Mutating a minibinder against a diatom leucine-rich repeat protein

The target was a leucine-rich repeat domain-containing protein from Skeletonema marinoi.

Target sequence: MMAANGWYIYNGLEAVPPGVTRVRIDESLTVIPALAFEGNCNIEELECHDLVKTVERSAFYNCPSLRLVIMPGVEVVEDCAFGDCKALTVVECDKLERIGGGAFSWCKSLTSINLPSAKIVEYIAFCDCHALTNIKFGDKLESIIRGGIP

Starting binder sequence: DLLRMSSEQKGTTLILEEDEEEGTYDLEVYQDGELLITITTDDEIPGMEAWMLAAVYANKNGKDFSAEELADFIKEKMKDDDVELEFDYNN

Predicted structure:
């Protein structure tokens, strides 16, 4: 489903067509399901509306072209959700509270991330983010956990 | 590229850097531009854990802590890990 500006509207009912590079989440969805875009070689930009609250396990695992993620309402990013997103450089996630194991692992192009709302972070959330020179937590950080999000 | 991660928590700056020449990962903790403590390990995962624990501690306490208090917190939290941490106070 295409918007007037060339953005594909993902509604969770159909596979993403080949060649889609820019994805918006349909307003009916509050969750991006597990594995929804796993291994998608084409997506470059993700834009979520304010009511998307959760990115489930491995939803964008190994999306090598994904460079821009706008998810202003997302509160939970589960295990490996953006794992191996080698091109990822911009993440807007001002309400992100819970960050699962490997959620941004191997995001080798990510140099900065601002996490003003982070509360519970799995200690390997940023494993192998070797370009990461600036991570900023807010005043809500409660714990660094080992294994599993409660 | 070599690991370098940094965070600022209520006036404390936490920098985790990979020293390829020494084969170590060094967590440096600064307050007001002055180095408070360096915590060193041979492994990336323990280094990242120490870095995040220091961030939690600094966020909770502001600048109201000593190098020894931070070190004791990290030692207690990581005491059951099979890791060696080296603590170097006041460079």
């Amino acid at each position: 489903m295409m918007a007037a500006n060339g953005w594909y509207i993902y509604n969770g009912l159909e596979a993403v067509p080949p060649g889609v590079t820019r994805v918006r989440i349909d307003e009916s969805l509050t969750v991006i399901p597990a594995l929804a875009f796993e291994g998608n070689c084409n997506i470059e930009e993700l834009e979520c509306h304010d009511l998307v609250k959760t990115v489930e396990r491995s939803a964008f695992y190994n999306c090598p072209s994904l460079r821009l993620v706008i998810m202003p309402g997302v509160e939970v990013v589960e295990d490996c959700a953006f794992g191996d997103c080698k091109a990822l450089t911009v993440v807007e996630c001002d309400k992100l509270e819970r960050i699962g194991g490997g959620a941004f692992s191997w995001c080798k192009s990510l140099t900065s991330i601002n996490l003003p709302s982070a509360k519970i972070v799995e200690y390997i959330a940023f494993c192998d983010c070797h370009a990461l020179t600036n991570i900023k937590f807010g005043d809500k950080l409660e714990s660094i956990i080992r294994g599993g999000i409660p | 590229d070599l690991l370098r991660m940094s965070s600022e928590q209520k006036g404390t700056t936490l920098i985790l850097e990979e020293d390829e020449e020494e084969g170590t990962y060094d967590l440096e903790v600064y307050q007001d531009g002055e180095l408070l403590i360096t915590i060193t390990t041979d492994d990336e995962i323990p280094g990242m854990e120490a870095w995040m624990l220091a961030a939690v501690y600094a966020n909770k306490n502001g600048k109201d802590f000593s190098a020894e208090e931070l070190a004791d917190f990290i030692k207690e939290k990581m005491k059951d890990d099979d890791v060696e941490l080296e603590f170097d106070y006041n460079n």

All structures and effects described here are predictions from computation, and none has been checked by experiment.

The first step, Glu18→Thr in the binder's second strand, left predicted affinity essentially unchanged. Neither version settled into a reliable position on the target, so there were no dependable contacts to compare. The starting design remained the incumbent, the best design so far and the basis for the next step.

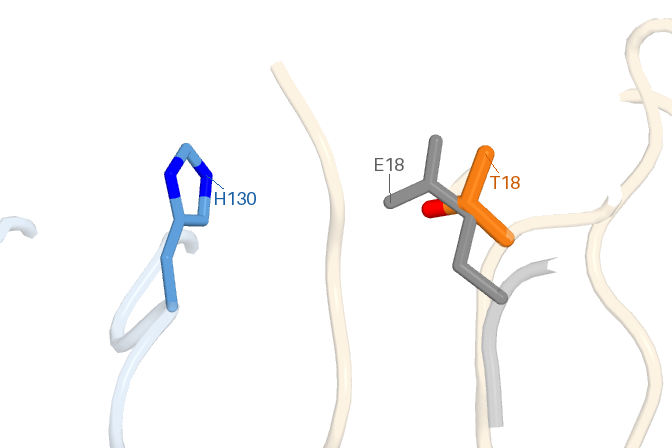
Glu18→Thr with target His130, showing the old side chain in gray, the new one in orange and the target in blue. Each close-up shows one of several predicted models, with close polar atoms joined by dashes; the text counts only contacts that most of the models share.

Asp81→Tyr, in a binder loop, was predicted to impair binding. An aromatic ring replaced a small acidic group, but the binder's placement was still uncertain, and no particular contact could explain the decline. Asp81 was kept.

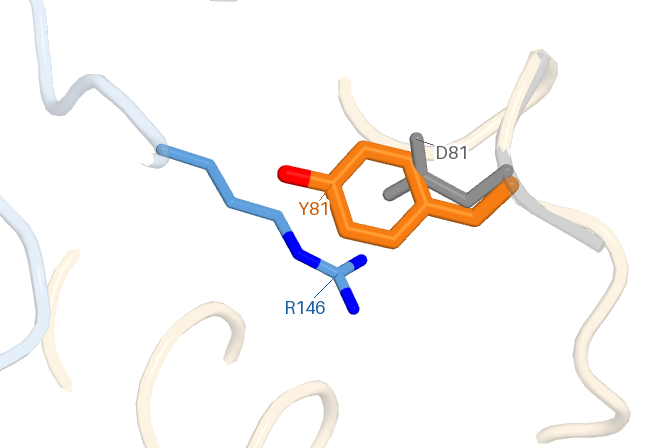
Asp81→Tyr with target Arg146, the old binder laid onto the new pose.

Met52→Leu, in the binder's first helix, was predicted to boost binding. Where the methionine design had lacked a well-defined binding mode, Leu52 rested against the target's Tyr123, Phe137 and Ile144. Both side chains are hydrophobic, but leucine is branched and less flexible, which may have suited it to this aromatic and aliphatic patch. This variant became the incumbent.

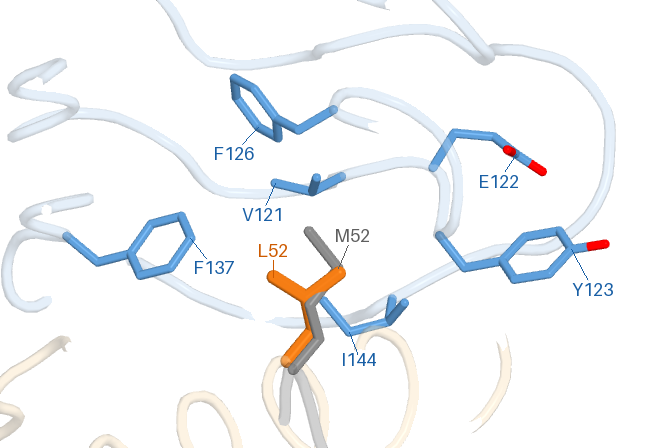
Met52→Leu among target residues including Tyr123, Phe137 and Ile144.

With Glu8→Leu + Met48→Gln, predicted affinity decreased. Position 8, in the binder's first strand, only grazed the target, at Phe137 before and Asn134 after. In the helix, Met48 had lain against target Phe126 and Cys127; glutamine kept the Cys127 contact and hydrogen-bonded to Asp128, including its backbone. Elsewhere, binder Gln9 gained a hydrogen bond to the backbone of target Ile135, and binder Val56 and Asn59 met target Phe137. However, binder Met5 left target Leu132, and binder Ser6 lost its hydrogen bonds to target Thr133. The loosened strand may have outweighed the gains, though neither mutation could be blamed individually. Both were discarded.

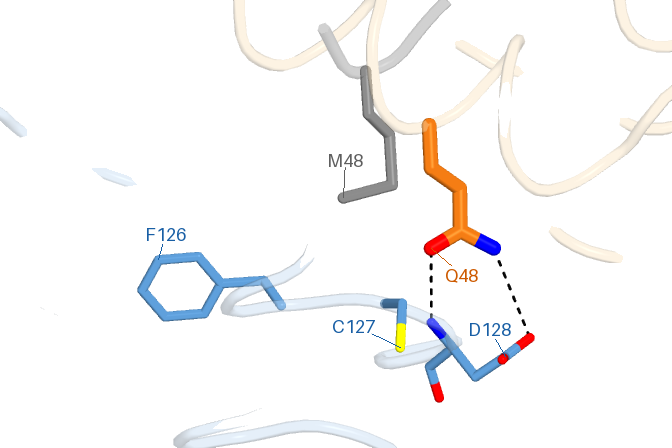
Met48→Gln beside target Phe126, Cys127 and Asp128.

Arg4→Ile, in the first strand, was predicted to diminish binding. Arginine had only brushed the target's Leu132 and Thr133, and isoleucine brushed Leu132 alone. The clearer changes were next door, where binder Met5 again lost target Leu132 and binder Ser6 lost its backbone pairing with target Thr133. Position 4 thus seemed to matter through the seating of its neighbors, and arginine stayed.

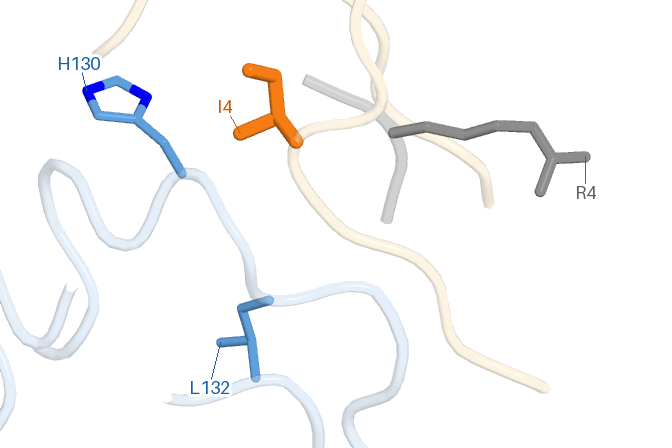
Arg4→Ile near target His130 and Leu132.

Asn59→Val + Asp81→Arg was predicted to improve binding. In the helix, Asn59 had touched target Asp139 and hydrogen-bonded to the backbone of Asp139 and Leu141. Valine gave up those bonds and packed against both residues, while binder Lys60 came to rest on target Glu142. In the loop, Asp81 had formed a salt bridge with target Arg146, whereas Arg81 lay against it despite their like charges. Arginines can stack their flat ends, and better packing might have offset the lost polar bonds, but the contribution of each mutation was unresolved. The pair was carried forward in the new incumbent.

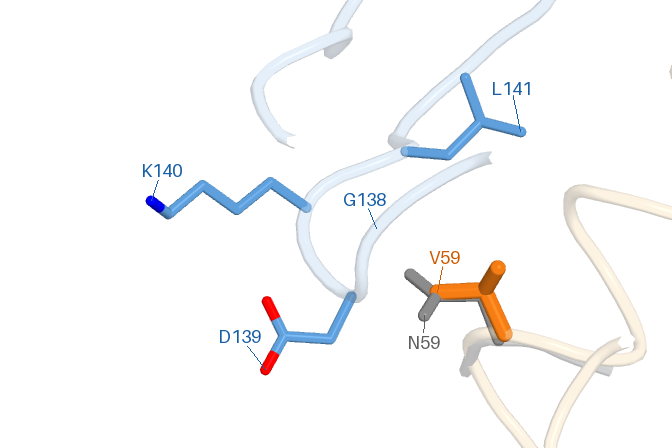
Asn59→Val beside target Gly138, Asp139, Lys140 and Leu141.

The reversion Leu52→Met brought a large decrease in predicted affinity. Leucine in the incumbent touched the target's Val121, Tyr123, Phe137 and Ile144; methionine retained the others but lost Phe137. Together with the earlier forward mutation, this suggested that the patch distinguished side chains by shape as well as by hydrophobicity. Leucine was retained.

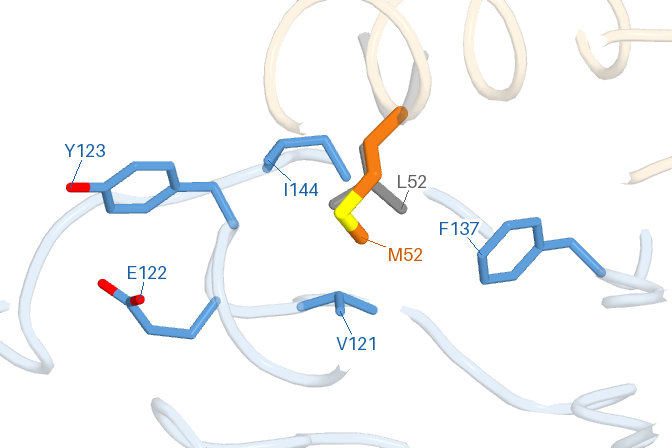
Leu52→Met among target Val121, Glu122, Tyr123, Phe137 and Ile144.

Met48→Leu made little difference to predicted binding. Leucine stayed against target Cys127 but no longer reached Phe126, and the backbone of binder Asp1 picked up a hydrogen bond to target His130. Either the Phe126 contact was worth little or the new bond compensated for it. The incumbent kept Met48.

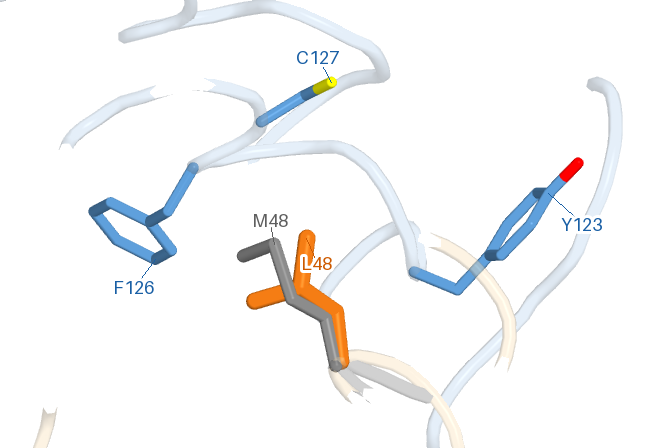
Met48→Leu near target Tyr123, Phe126 and Cys127.

For Leu2→Lys, in the loop at the binder's amino terminus, predicted affinity decreased. Leucine and lysine alike made only glancing contact with target His130, so the contacts did not explain the result. The mutation was dropped.

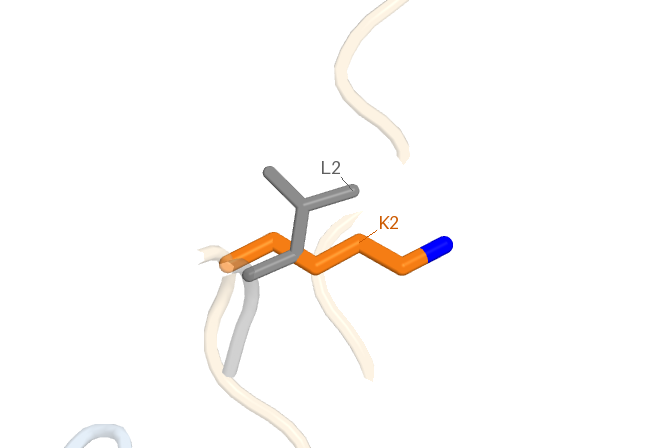
Leu2→Lys, with no target residue close enough to be drawn.

Leu52→Phe was predicted to impair binding. The ring kept leucine's partners on the target, Val121, Tyr123, Phe137 and Ile144, and added Phe126, while the backbone of binder Asp1 gained a hydrogen bond to target His130. Yet binder Met5 parted from target Leu132, and binder Val56 from target Ile144. The bulkier side chain probably made room for itself at the expense of packing elsewhere. Leucine, which had now outperformed both a more flexible residue and a larger one, stayed in place.

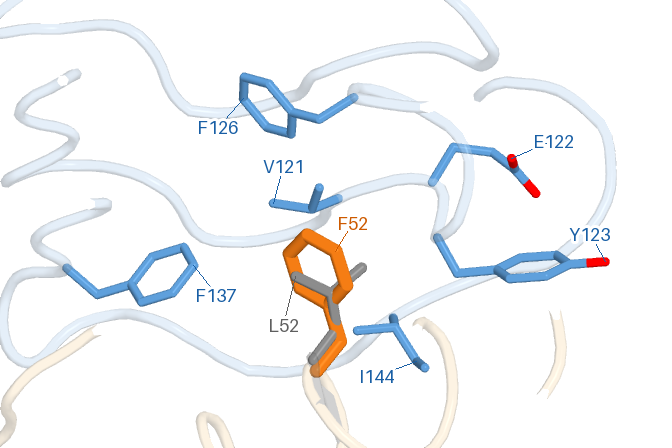
Leu52→Phe among target residues including Tyr123, Phe126, Phe137 and Ile144.

Gln9→Tyr, in the first strand, was predicted to diminish binding. Glutamine had hydrogen-bonded to the backbone of target Phe137, whereas tyrosine lay against Asp139 and hydrogen-bonded to it. A bond to the main chain of a target strand may have held the binder more firmly than one to a side chain in a loop. Gln9 was preserved.

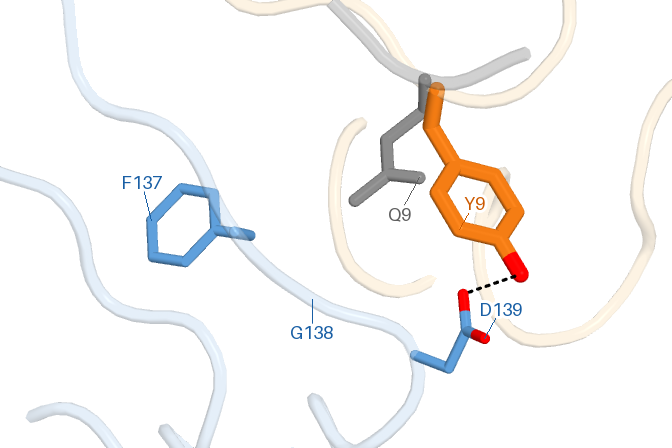
Gln9→Tyr beside target Phe137, Gly138 and Asp139.

With Ser7→Thr, in the same strand, predicted affinity increased. Threonine kept serine's hydrogen bond to the backbone of target Ile135 and also packed against Phe137. Its extra methyl group probably supplied nonpolar contact without sacrificing the hydroxyl, and its branched shape generally suits strands. Although binder Val59 lost touch with target Leu141, and binder Lys60 with target Glu142, this design became the incumbent.

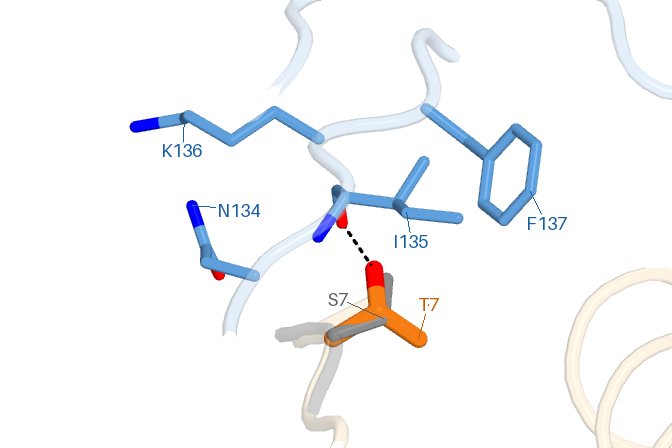
Ser7→Thr alongside target Asn134, Ile135, Lys136 and Phe137.

Glu44→Leu, in the first helix, was predicted to impair binding severely. Glutamate had rested against target His130 and hydrogen-bonded to it, while sitting close to the like charge of Asp128. Leucine removed that possible repulsion, but it lost His130 and scarcely reached Asp128. The interaction with histidine was apparently worth much more than relief from the neighboring charge, and Glu44 was kept.

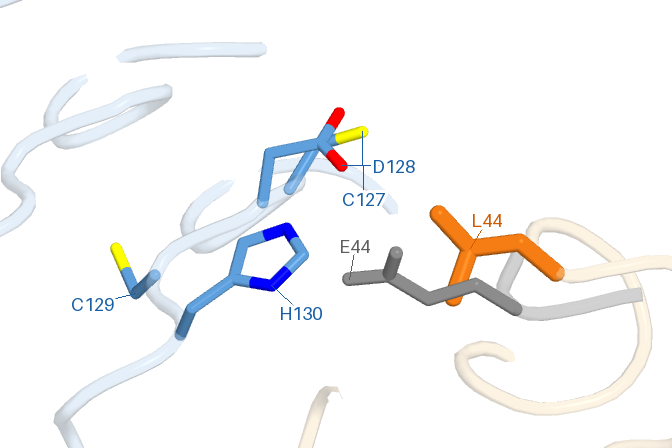
Glu44→Leu near target Cys127, Asp128, Cys129 and His130.

Leu53→Tyr had no appreciable effect on predicted affinity. Both side chains leaned from the helix onto target Ile144, and the larger ring and its hydroxyl found no further partner. The incumbent was unchanged.

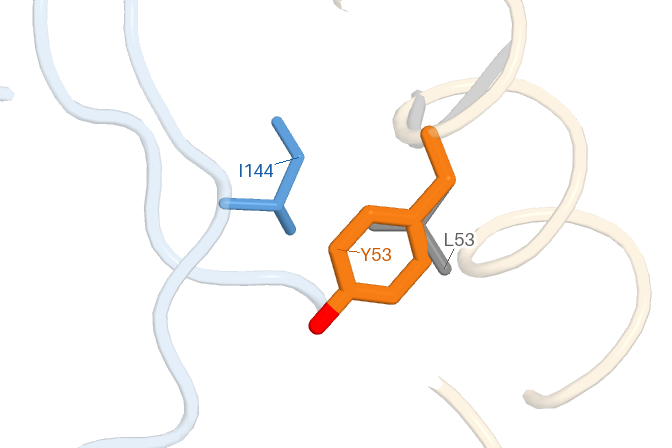
Leu53→Tyr next to target Ile144.

Met5→Ile, in the first strand, was predicted to boost binding. Methionine had packed only against target Leu132, a contact that had vanished in several poorer variants. Isoleucine kept it and also engaged Thr133 and Ile135. Its branched, strand-favoring side chain likely fitted more closely along this stretch of the target, and the variant took over as incumbent.

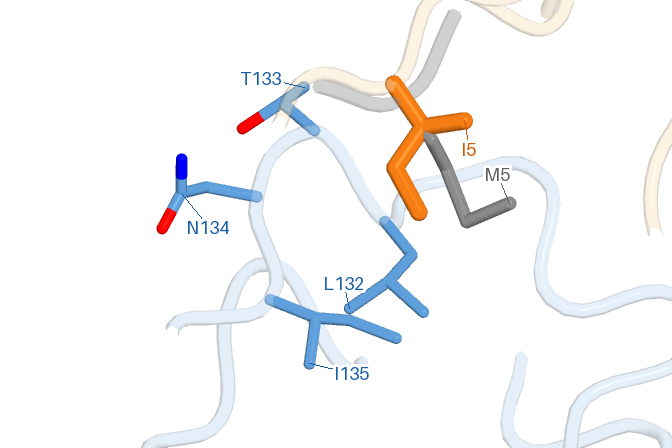
Met5→Ile alongside target Leu132, Thr133, Asn134 and Ile135.

Ser6→Thr left predicted binding about where it had been. Both residues paired through their backbone with target Thr133 and Ile135 and made a backbone hydrogen bond to Asn134. Threonine lacked the additional side-chain bonds that serine made to Asn134 and the backbone of Thr133, which suggested that the main chain did most of the work here. Serine was retained.

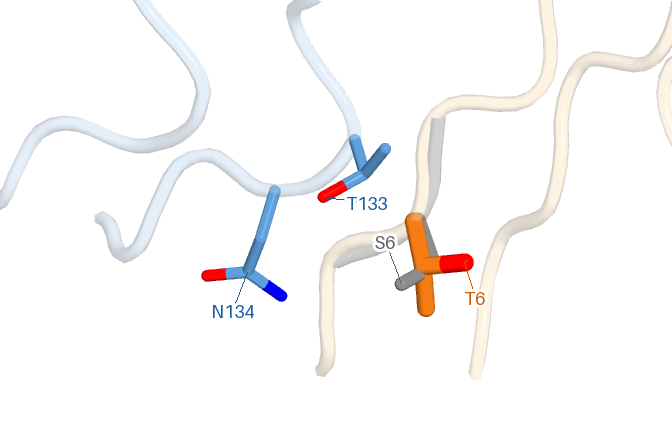
Ser6→Thr beside target Thr133 and Asn134.

The best design overall carried Met5→Ile + Ser7→Thr + Met52→Leu + Asn59→Val + Asp81→Arg. It was predicted to bind far better than the starting design, and its interface was modelled with confidence.

Final binder sequence: DLLRISTEQKGTTLILEEDEEEGTYDLEVYQDGELLITITTDDEIPGMEAWLLAAVYAVKNGKDFSAEELADFIKEKMKDRDVELEFDYNN

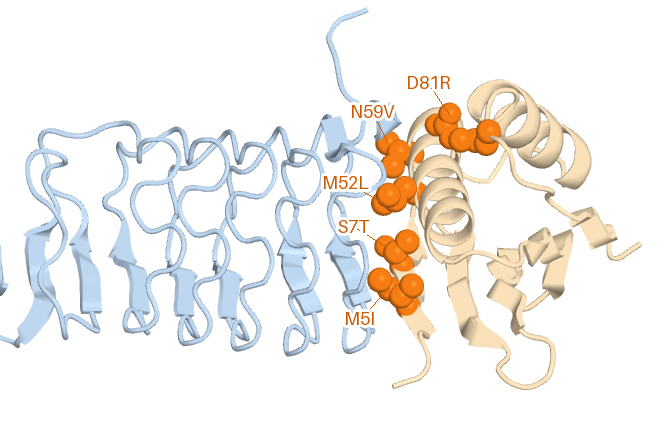
The final complex, with the target in pale blue, the binder in pale orange and the side chains that differ from the start as orange spheres.

Taken together, the predictions favored a binder that paired a strand with the target's Thr133 to Ile135 and laid a helix across Tyr123, Phe137 and Ile144. The binder strand did best with a branched hydrophobic residue at position 5, intact backbone pairing at 6, threonine at 7 to combine hydrogen bonding with packing, and glutamine at 9 to reach the target's main chain. The helix needed leucine at 52 and a hydrogen-bonding partner for target His130, supplied by Glu44. Binder Trp51, Ala55 and Val56 added nonpolar contacts but were never varied, and positions 48 and 53 each tolerated another largely hydrophobic residue. Val59 and Arg81 were favored as a pair, with binder Asp80 forming a salt bridge to target Arg146 in the final model. The predictions argued against methionine or phenylalanine at binder position 52, leucine at 44, tyrosine at 9, and changes that pulled the binder's first strand away from target Leu132 and Thr133.